User: My target is a VRR-NUC domain-containing protein from an unclassified Bosea, and my binder is an 89-residue minibinder. Where do they meet?

Target: MGRVSLARTNSKSTSAAPLKEWHLQAAQVKALRRARQAGWPIRVEGDMNAGRRTLRETGIASATGLNAGAADVRVFLPAGRLLMVENKRVVDGKSGRLSKEQKEAHAEFAELGHDLIVIEADTPESAAEQILAAVSLRLGLAVPDWRAPGLDNPN

Starting binder: NREEAQLELLKEAMREFARSEGLSSDEIRRARSAEELAEAMVRVFRREGVVLNEKLAIAVYRALNSYKGVSSRKQTEVYNLFVKKMQEQ

Predicted structure:
């Protein structure tokens, strides 16, 4: 399919293992935490909906309000705003599909006027870049140099 | 030098992106600095009636970050310049 790609390097700086959806989420959370460290006025919370659960754990999660189709990442913004993010892997140019539960939840969020986006990515780096661009526009703030090594070291 | 080499990679990244969208890349080729590159990108998109929105911002930032031979600081600098200039009118 005709995605015109900028020449991607064949660098093996990341694992060659098959991409998993949680890799996208982890990269996003890391990037957003670094952007927060750099001064973005945000709070980031991730959701582990894809984790395995026993029948007891599933029952407790359901009873305490865990909904199928909950977004992967929640970004709390100034003025009481919230951005919800759902991730889908892109493998061989094809994006994963939203489940029925996800489609229903997204429709309910949209009807209520809530801000939810779907990020489709084929690498963890792309997922992080996309969420940073999305949040930057909502904040009206520049994207910081979030890859700088000093952000993880409080010296 | 390294600064010139990085700029050329960023220009190539943006020329390929423009081509994928069916846009002319001639102005991008002539840029001689990060500032000029951002300005050229603004002219290319505005001439075609392209409005800065989330999808464009995402696509541009991904494109700028696609080359490993460019520091993340430089990639982000050009992106921020582009967004700032797109918002100025």
């Amino acid at each position: 399919m005709g995605r015109v790609s900028l020449a991607r390097t064949n660098s093996k700086s990341t694992s060659a293992a098959p991409l998993k959806e949680w890799h996208l989420q982890a990269a996003q959370v890391k990037a957003l935490r670094r952007a927060r460290q750099a001064g973005w006025p945000i709070r980031v919370e991730g959701d582990m909906n894809a984790g395995r659960r026993t029948l007891r754990e599933t029952g407790i999660a359901s009873a305490t309000g865990l909904n199928a189709g909950a977004a992967d990442v929640r970004v709390f913004l100034p003025a009481g705003r919230l951005l919800m993010v759902e991730n889908k892997r892109v493998v061989d140019g094809k994006s994963g599909r939203l489940s029925k539960e996800q489609k229903e939840a997204h429709a309910e969020f949209a009807e209520l006027g809530h801000d939810l986006i779907v990020i489709e990515a084929d690498t963890p780096e792309s997922a992080a870049e996309q969420i940073l661009a999305a949040v930057s526009l909502r904040l009206g703030l520049a994207v910081p140099d979030w890859r700088a090594p000093g952000l993880d070291n409080p010296n | 030098n390294r600064e010139e080499a990085q700029l050329e990679l960023l220009k190539e990244a943006m020329r390929e992106f423009a081509r994928s969208e069916g846009l002319s890349s001639d102005e991008i080729r002539r840029a001689r600095s990060a500032e000029e590159l951002a300005e050229a990108m603004v002219r290319v998109f505005r001439r075609e009636g392209v409005v800065l929105n989330e999808k464009l911002a995402i696509a541009v930032y991904r494109a700028l970050n696609s080359y490993k031979g460019v520091s993340s600081r430089k990639q982000t600098e050009v992106y921020n310049l582009f967004v700032k200039k797109m918002q100025e009118q």

Expert: The site is a target helix, roughly S126 to R138, and the following loop, including A142 to R147. Binder helix 4 lies mainly along that helix, and helix 5 meets the loop. Every structure and binding effect here is computed, not measured.

User: Would a variant with S to E at position 20, N to L at 53 and Y to F at 79 be preferred over the start?

Expert: No, the start is predicted to bind far better. There, binder S20 grazes target V4, N53 grazes L137, and Y79 rests on V143. The variant cannot be placed reliably, so no single change takes the blame.

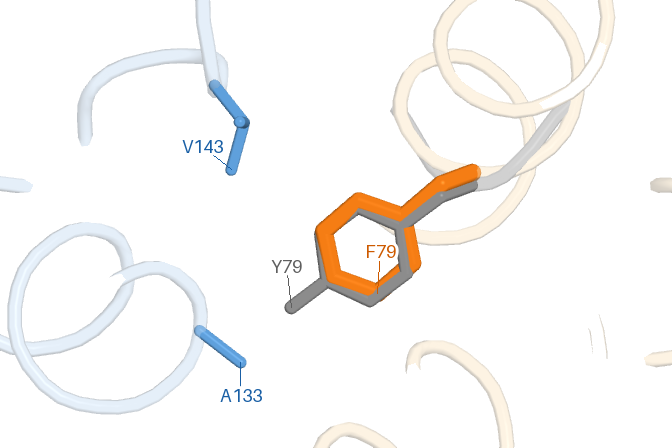
Y to F at 79, overlaid on the earlier pose near target A133 and V143, with the old side chain gray, the new orange and target residues blue. These views use one predicted model apiece and draw its polar contacts as dashes; a bond that most other predictions lack is treated as absent in the text.

User: How does A to F at position 13 change binding?

Expert: It erodes predicted binding. A13, in binder helix 1, has no lasting target contact, and the variant's placement is uncertain, so contacts don't explain the loss.

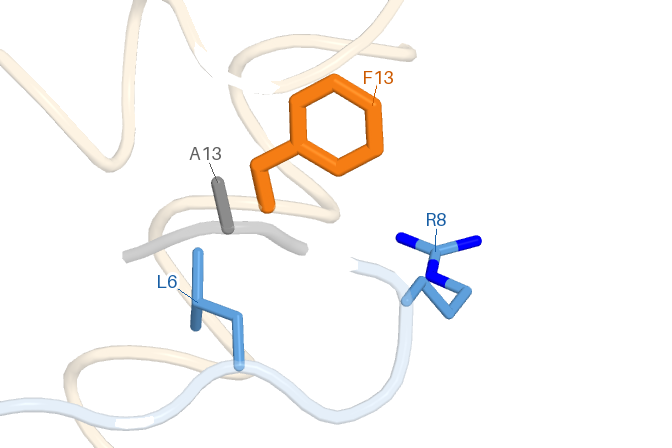
A to F at 13, with target L6 and R8.

User: Describe the affinity change from R to Y at position 62, A to V at 63 and R to Y at 73.

Expert: Predicted affinity falls sharply. Binder R62 hydrogen-bonds to target S126 and leans on Q130, R73 meets target D145, and A63 has no steady partner. Replacing flexible, charged arginines with rings may suit these polar patches poorly, but no dependable pose emerges.

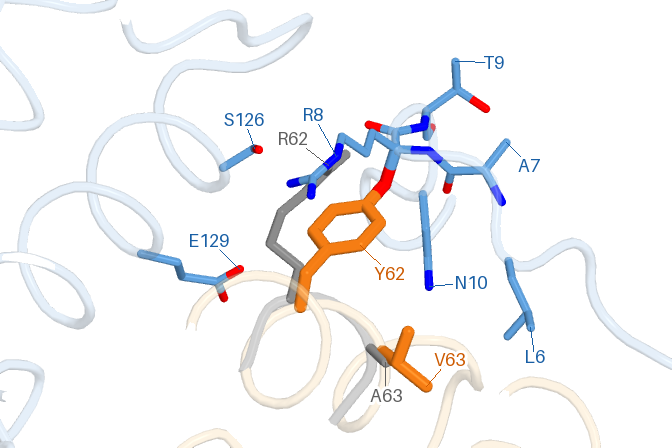
R to Y at 62 and A to V at 63, with target L6 to N10, S126 and E129.

User: Before I order Y to F at position 79 alone, does it hurt?

Expert: Yes, predicted binding suffers. This helix 5 ring, which lies against target V143, loses only its hydroxyl. Without a trustworthy pose, the reason is unclear.

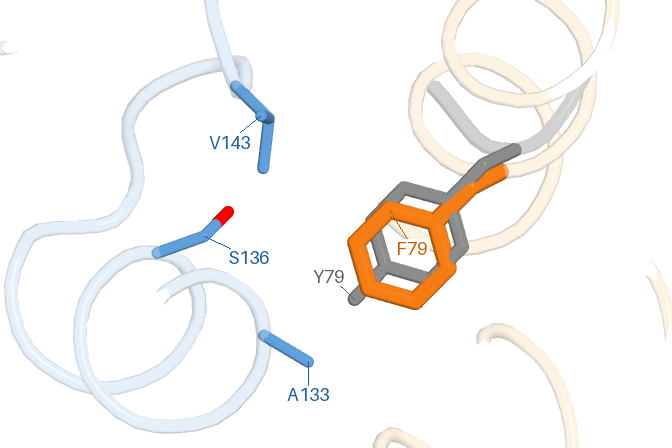
Y to F at 79, with target A133, S136 and V143.

User: Would A to R at position 5, R to V at 62 and Q to L at 87 be preferred?

Expert: Yes, this variant is predicted to bind better and becomes the running best. The binder shifts, and position 62 trades target S126 and Q130 for a hydrophobic contact with L6. Binder E54 leaves target A134, position 87 stops brushing L137, and position 5 still has no partner. Valine may help, but its effect isn't isolated.

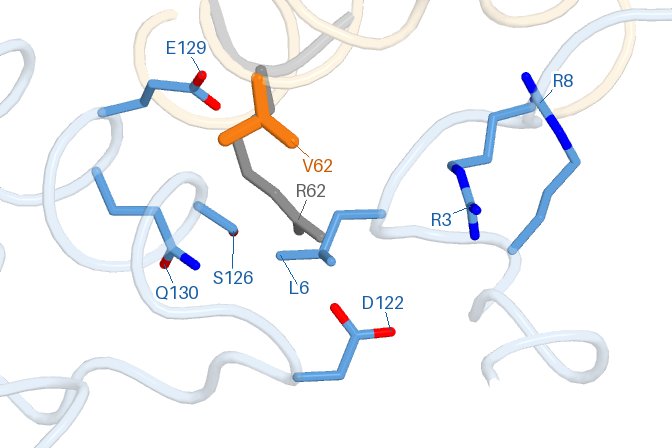
R to V at 62, with target L6, S126, E129 and Q130.

User: Building on that, what does G to A at position 69 do?

Expert: It boosts predicted binding and is carried forward. Neither residue in this binder loop holds the target, but the pose moves: binder E54 takes over from A57 against target L137, K55 reaches L6, and Y79 gains A133. Alanine is less flexible than glycine, so it may steady the link between helices 4 and 5.

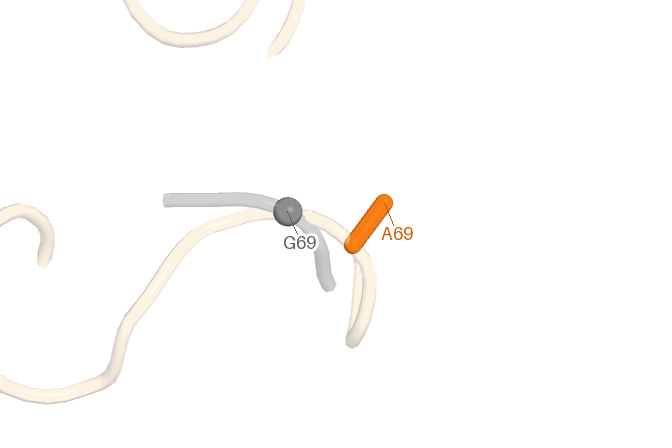
G to A at 69, with no target residue near enough to draw.

User: What happens to affinity with Y to F at position 61?

Expert: Predicted affinity drops steeply. Y61, in binder helix 4, nestles against target E129, A133 and V143 and hydrogen-bonds to W146. Phenylalanine keeps that packing and adds L132, but cannot make the bond. Other contacts also rearrange, though the missing hydroxyl is the likeliest cause.

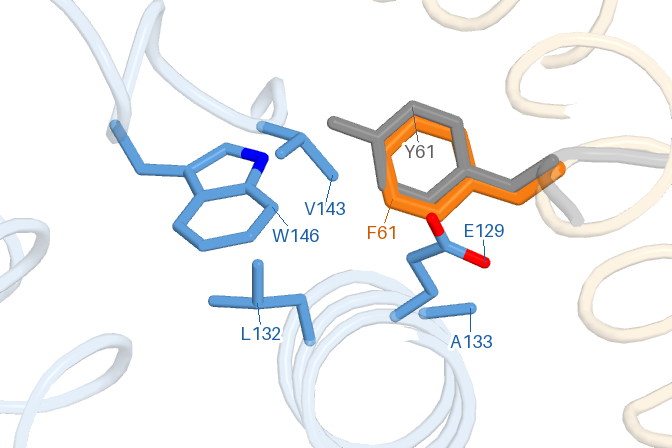
Y to F at 61, with target E129, L132, A133, V143 and W146.

User: Is there harm in N to S at position 1, S to E at 20 and Y to F at 79?

Expert: Yes, predicted binding suffers badly. Positions 1 and 20 stay off the target, and F79 keeps tyrosine's contacts with target A133 and V143. Binder K55 loses target L6 while A57 regains L137, which hardly explains so large a drop.

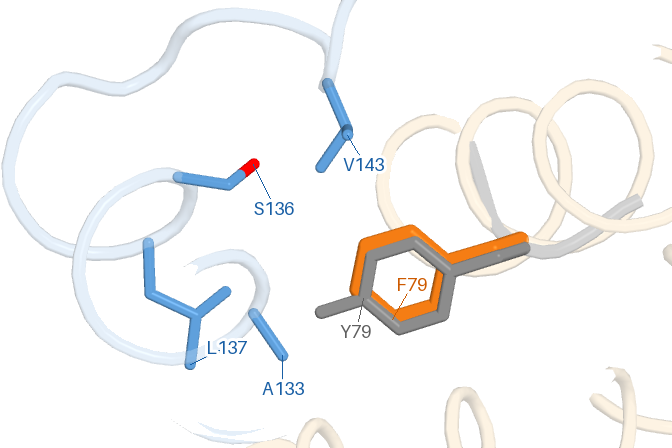
Y to F at 79, with target A133, S136, L137 and V143.

User: Would S to E at position 20, N to L at 53 and Y to F at 79 be preferred on this newer background?

Expert: No, the running best is predicted to bind far better. L53 newly skims target L137, and F79 keeps the same partners. The binder shifts, bringing A57 onto L137 but parting K55 from target L6, Y61 from V143 and R73 from D145. That scattered loosening may be the cost.

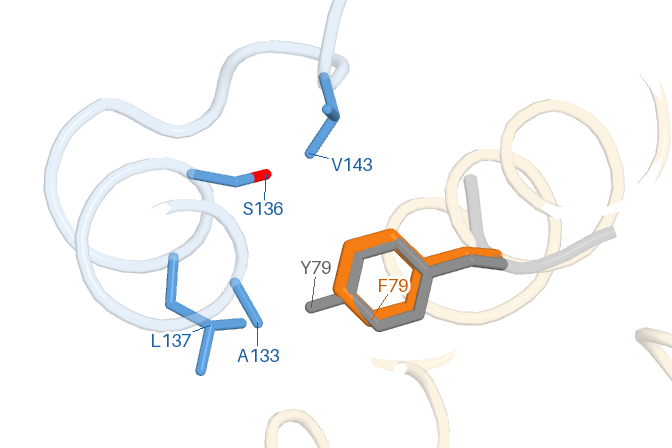
Y to F at 79, beside target A133, S136, L137 and V143.

User: Briefly, how does N to L at position 53 act alone?

Expert: It severely erodes predicted binding. The helix 4 asparagine has no steady target contact and leucine only skims target L137, so the interface offers little explanation. Asparagine often caps the start of a helix, and such a role could be lost here.

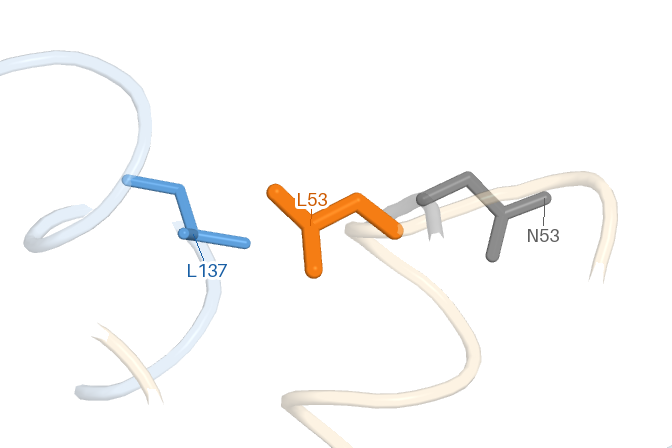
N to L at 53, with target L137.

User: Describe the effect of V to H at position 62, S to H at 66 and Y to V at 79.

Expert: Predicted affinity falls a long way. In the running best, V62 touches target T9 and Q130, S66 meets K12, and Y79 covers A133 and V143. The histidines may crowd their sites and valine may underfill its own, but the variant has no reliable placement to check.

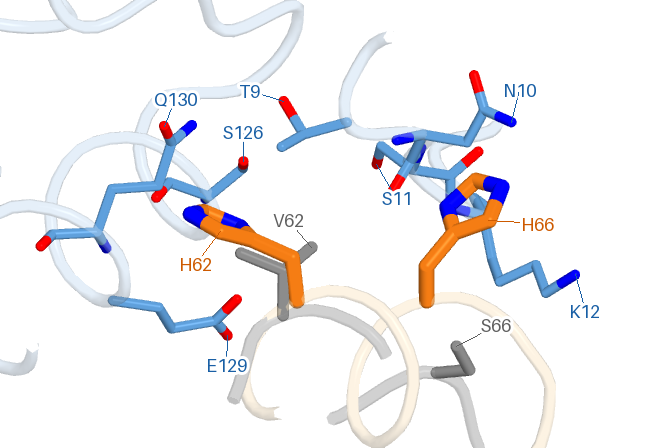
V to H at 62 and S to H at 66, overlaid on the earlier pose near target T9, K12 and Q130.

User: Would ordering E to Y at position 16, Y to H at 61 and Q to M at 75 cost me binding?

Expert: Yes, a large loss is predicted. Binder E16 and Q75 only brush target K12 and R147, respectively, whereas Y61 is central. The shorter histidine may not reach target W146, though the pose is unresolved and the changes aren't separated.

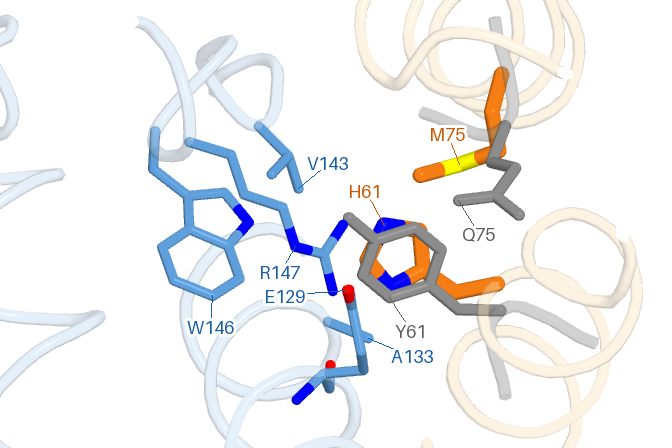
Y to H at 61 and Q to M at 75, with target E129, A133, V143, W146 and R147.

User: Would E to N at position 21, E to D at 35 and N to E at 65 beat the running best?

Expert: No, the running best is expected to bind much better. Binder E21 grazes target V4 and S5, E35 has no partner, and N65 lies against E129 while hydrogen-bonding to R147. A glutamate there might repel E129, but the variant's position is too uncertain to tell.

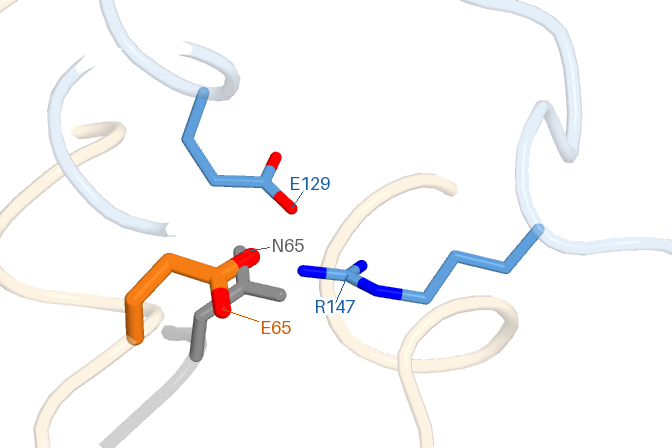
N to E at 65, with target E129 and R147.

User: How does S to E at position 20 alone change binding?

Expert: It leaves predicted binding about as is, and isn't kept. Where serine has no steady contact, glutamate forms a salt bridge with target R8, which binder F17 also meets. An exposed charge pair may barely repay the cost of shedding water.

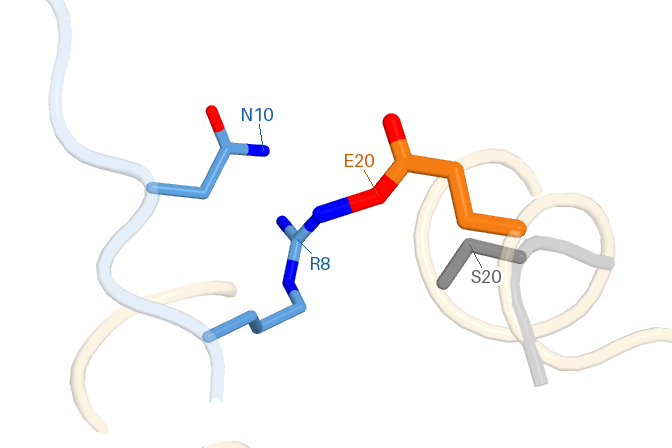
S to E at 20, with target R8 and N10.

User: How does affinity respond to N to D at position 65, R to H at 73 and M to H at 86?

Expert: Predicted affinity plunges. Binder N65 normally meets target E129 and R147, R73 meets D145, and M86 lightly touches L137. No credible pose results. Charge repulsion near E129 is again plausible, without being isolated.

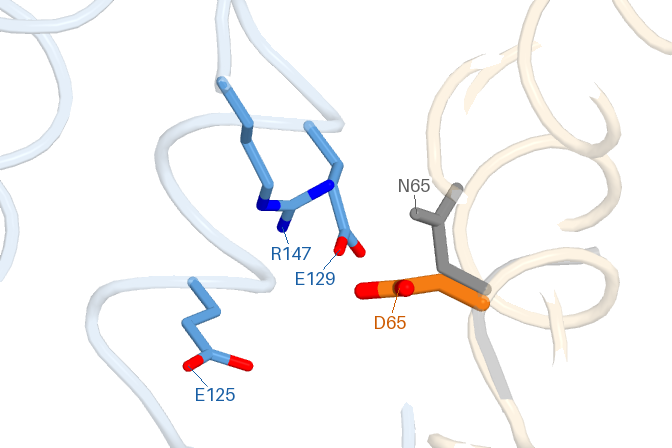
N to D at 65, overlaid on the earlier pose near target E125, E129 and R147.

User: Before I order K to L at position 55, A to L at 59 and M to F at 86, do they hurt?

Expert: Yes, modelled binding suffers greatly. Binder K55 rests against target L6, A59 just reaches it, and M86 skims L137. These spots may not accommodate more hydrophobic bulk, although the variant yields no firm pose to show it.

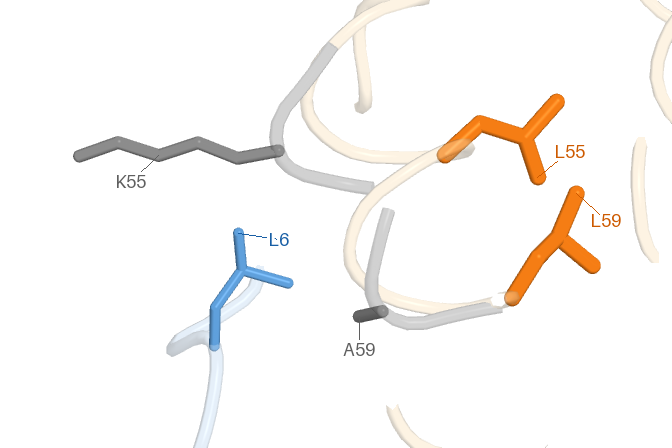
K to L at 55 and A to L at 59, overlaid on the earlier pose near target L6.

User: Would L to D at position 52, N to L at 53 and Y to F at 79 be preferred?

Expert: Yes, this variant is predicted to bind better and becomes the running best. Loop position 52 stays off the target, L53 skims target L137, and F79 keeps A133 and V143. Binder A57 gains L137, Y61 trades V143 for L132, and K55 leaves L6.

The same changes at 53 and 79 fare badly alongside E20, which suggests D52 makes the difference. It might supply a helix cap lost with N53, but it is never tried alone.

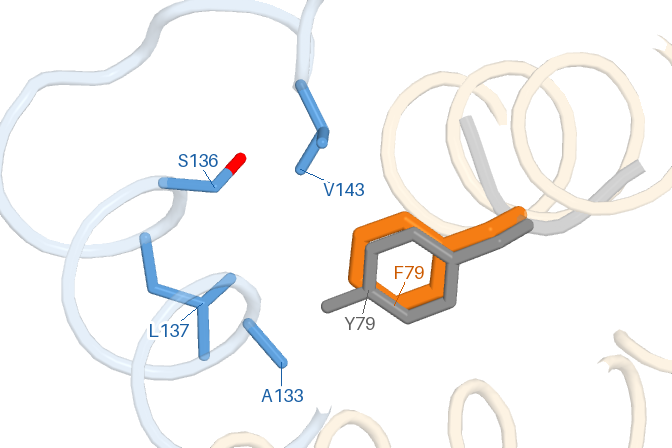
Y to F at 79, near target A133, S136, L137 and V143.

User: Describe the affinity change from V to R at position 62, Q to P at 75 and L to R at 87.

Expert: Predicted affinity falls heavily. The binder shifts, and position 62 swaps packing against target Q130 for glancing contacts with S126, E129 and Q130. Binder Y61 loses target L132. Proline gives up a faint touch on R147 and may distort helix 5. R87 newly lies against target L137 and hydrogen-bonds to its backbone, apparently too little to compensate.

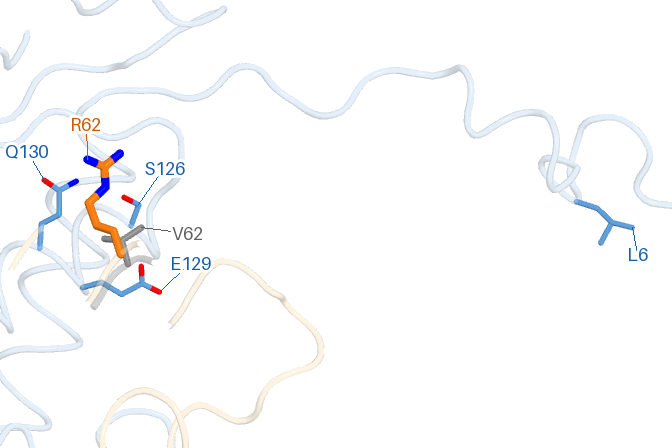
V to R at 62, with target L6, S126, E129 and Q130.

User: Which design is best overall, and what does this target want?

Expert: The best carries R5, D52, L53, V62, A69, F79 and L87, and is predicted to bind far better than the start, with a confidently modelled interface.

Final binder: NREERQLELLKEAMREFARSEGLSSDEIRRARSAEELAEAMVRVFRREGVVDLEKLAIAVYVALNSYKAVSSRKQTEVFNLFVKKMLEQ

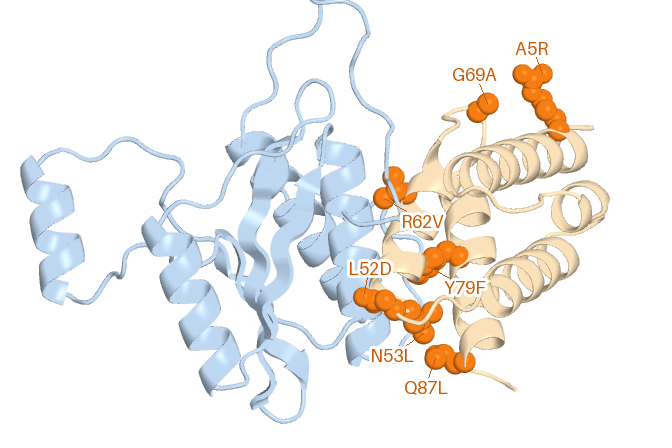
The final complex, with the target pale blue, the binder pale orange and side chains differing from the start as orange spheres.

The predictions favor an interface carried by binder helices 4 and 5. The clearest preference is tyrosine at 61, its ring against target E129, L132 and A133 and its hydroxyl bonded to W146. Around it sit compact nonpolar side chains: binder A57 and V83 on target L137, and I58 and V62 on Q130. An aromatic ring at 79 covers target A133 and V143, with phenylalanine favored only alongside D52 and L53.

Polar partners complete the modelled site. Binder E54 pairs with target R138 and R73 with D145, neutral N65 bonds to R147, and N80 bonds to the backbone of V143.

The predictions argue against removing the hydroxyl at 61, placing leucine at 53 alone or putting phenylalanine at 13. More tentatively, since these come in combinations, they disfavor acids at 65, rings at 62 and proline within helix 5.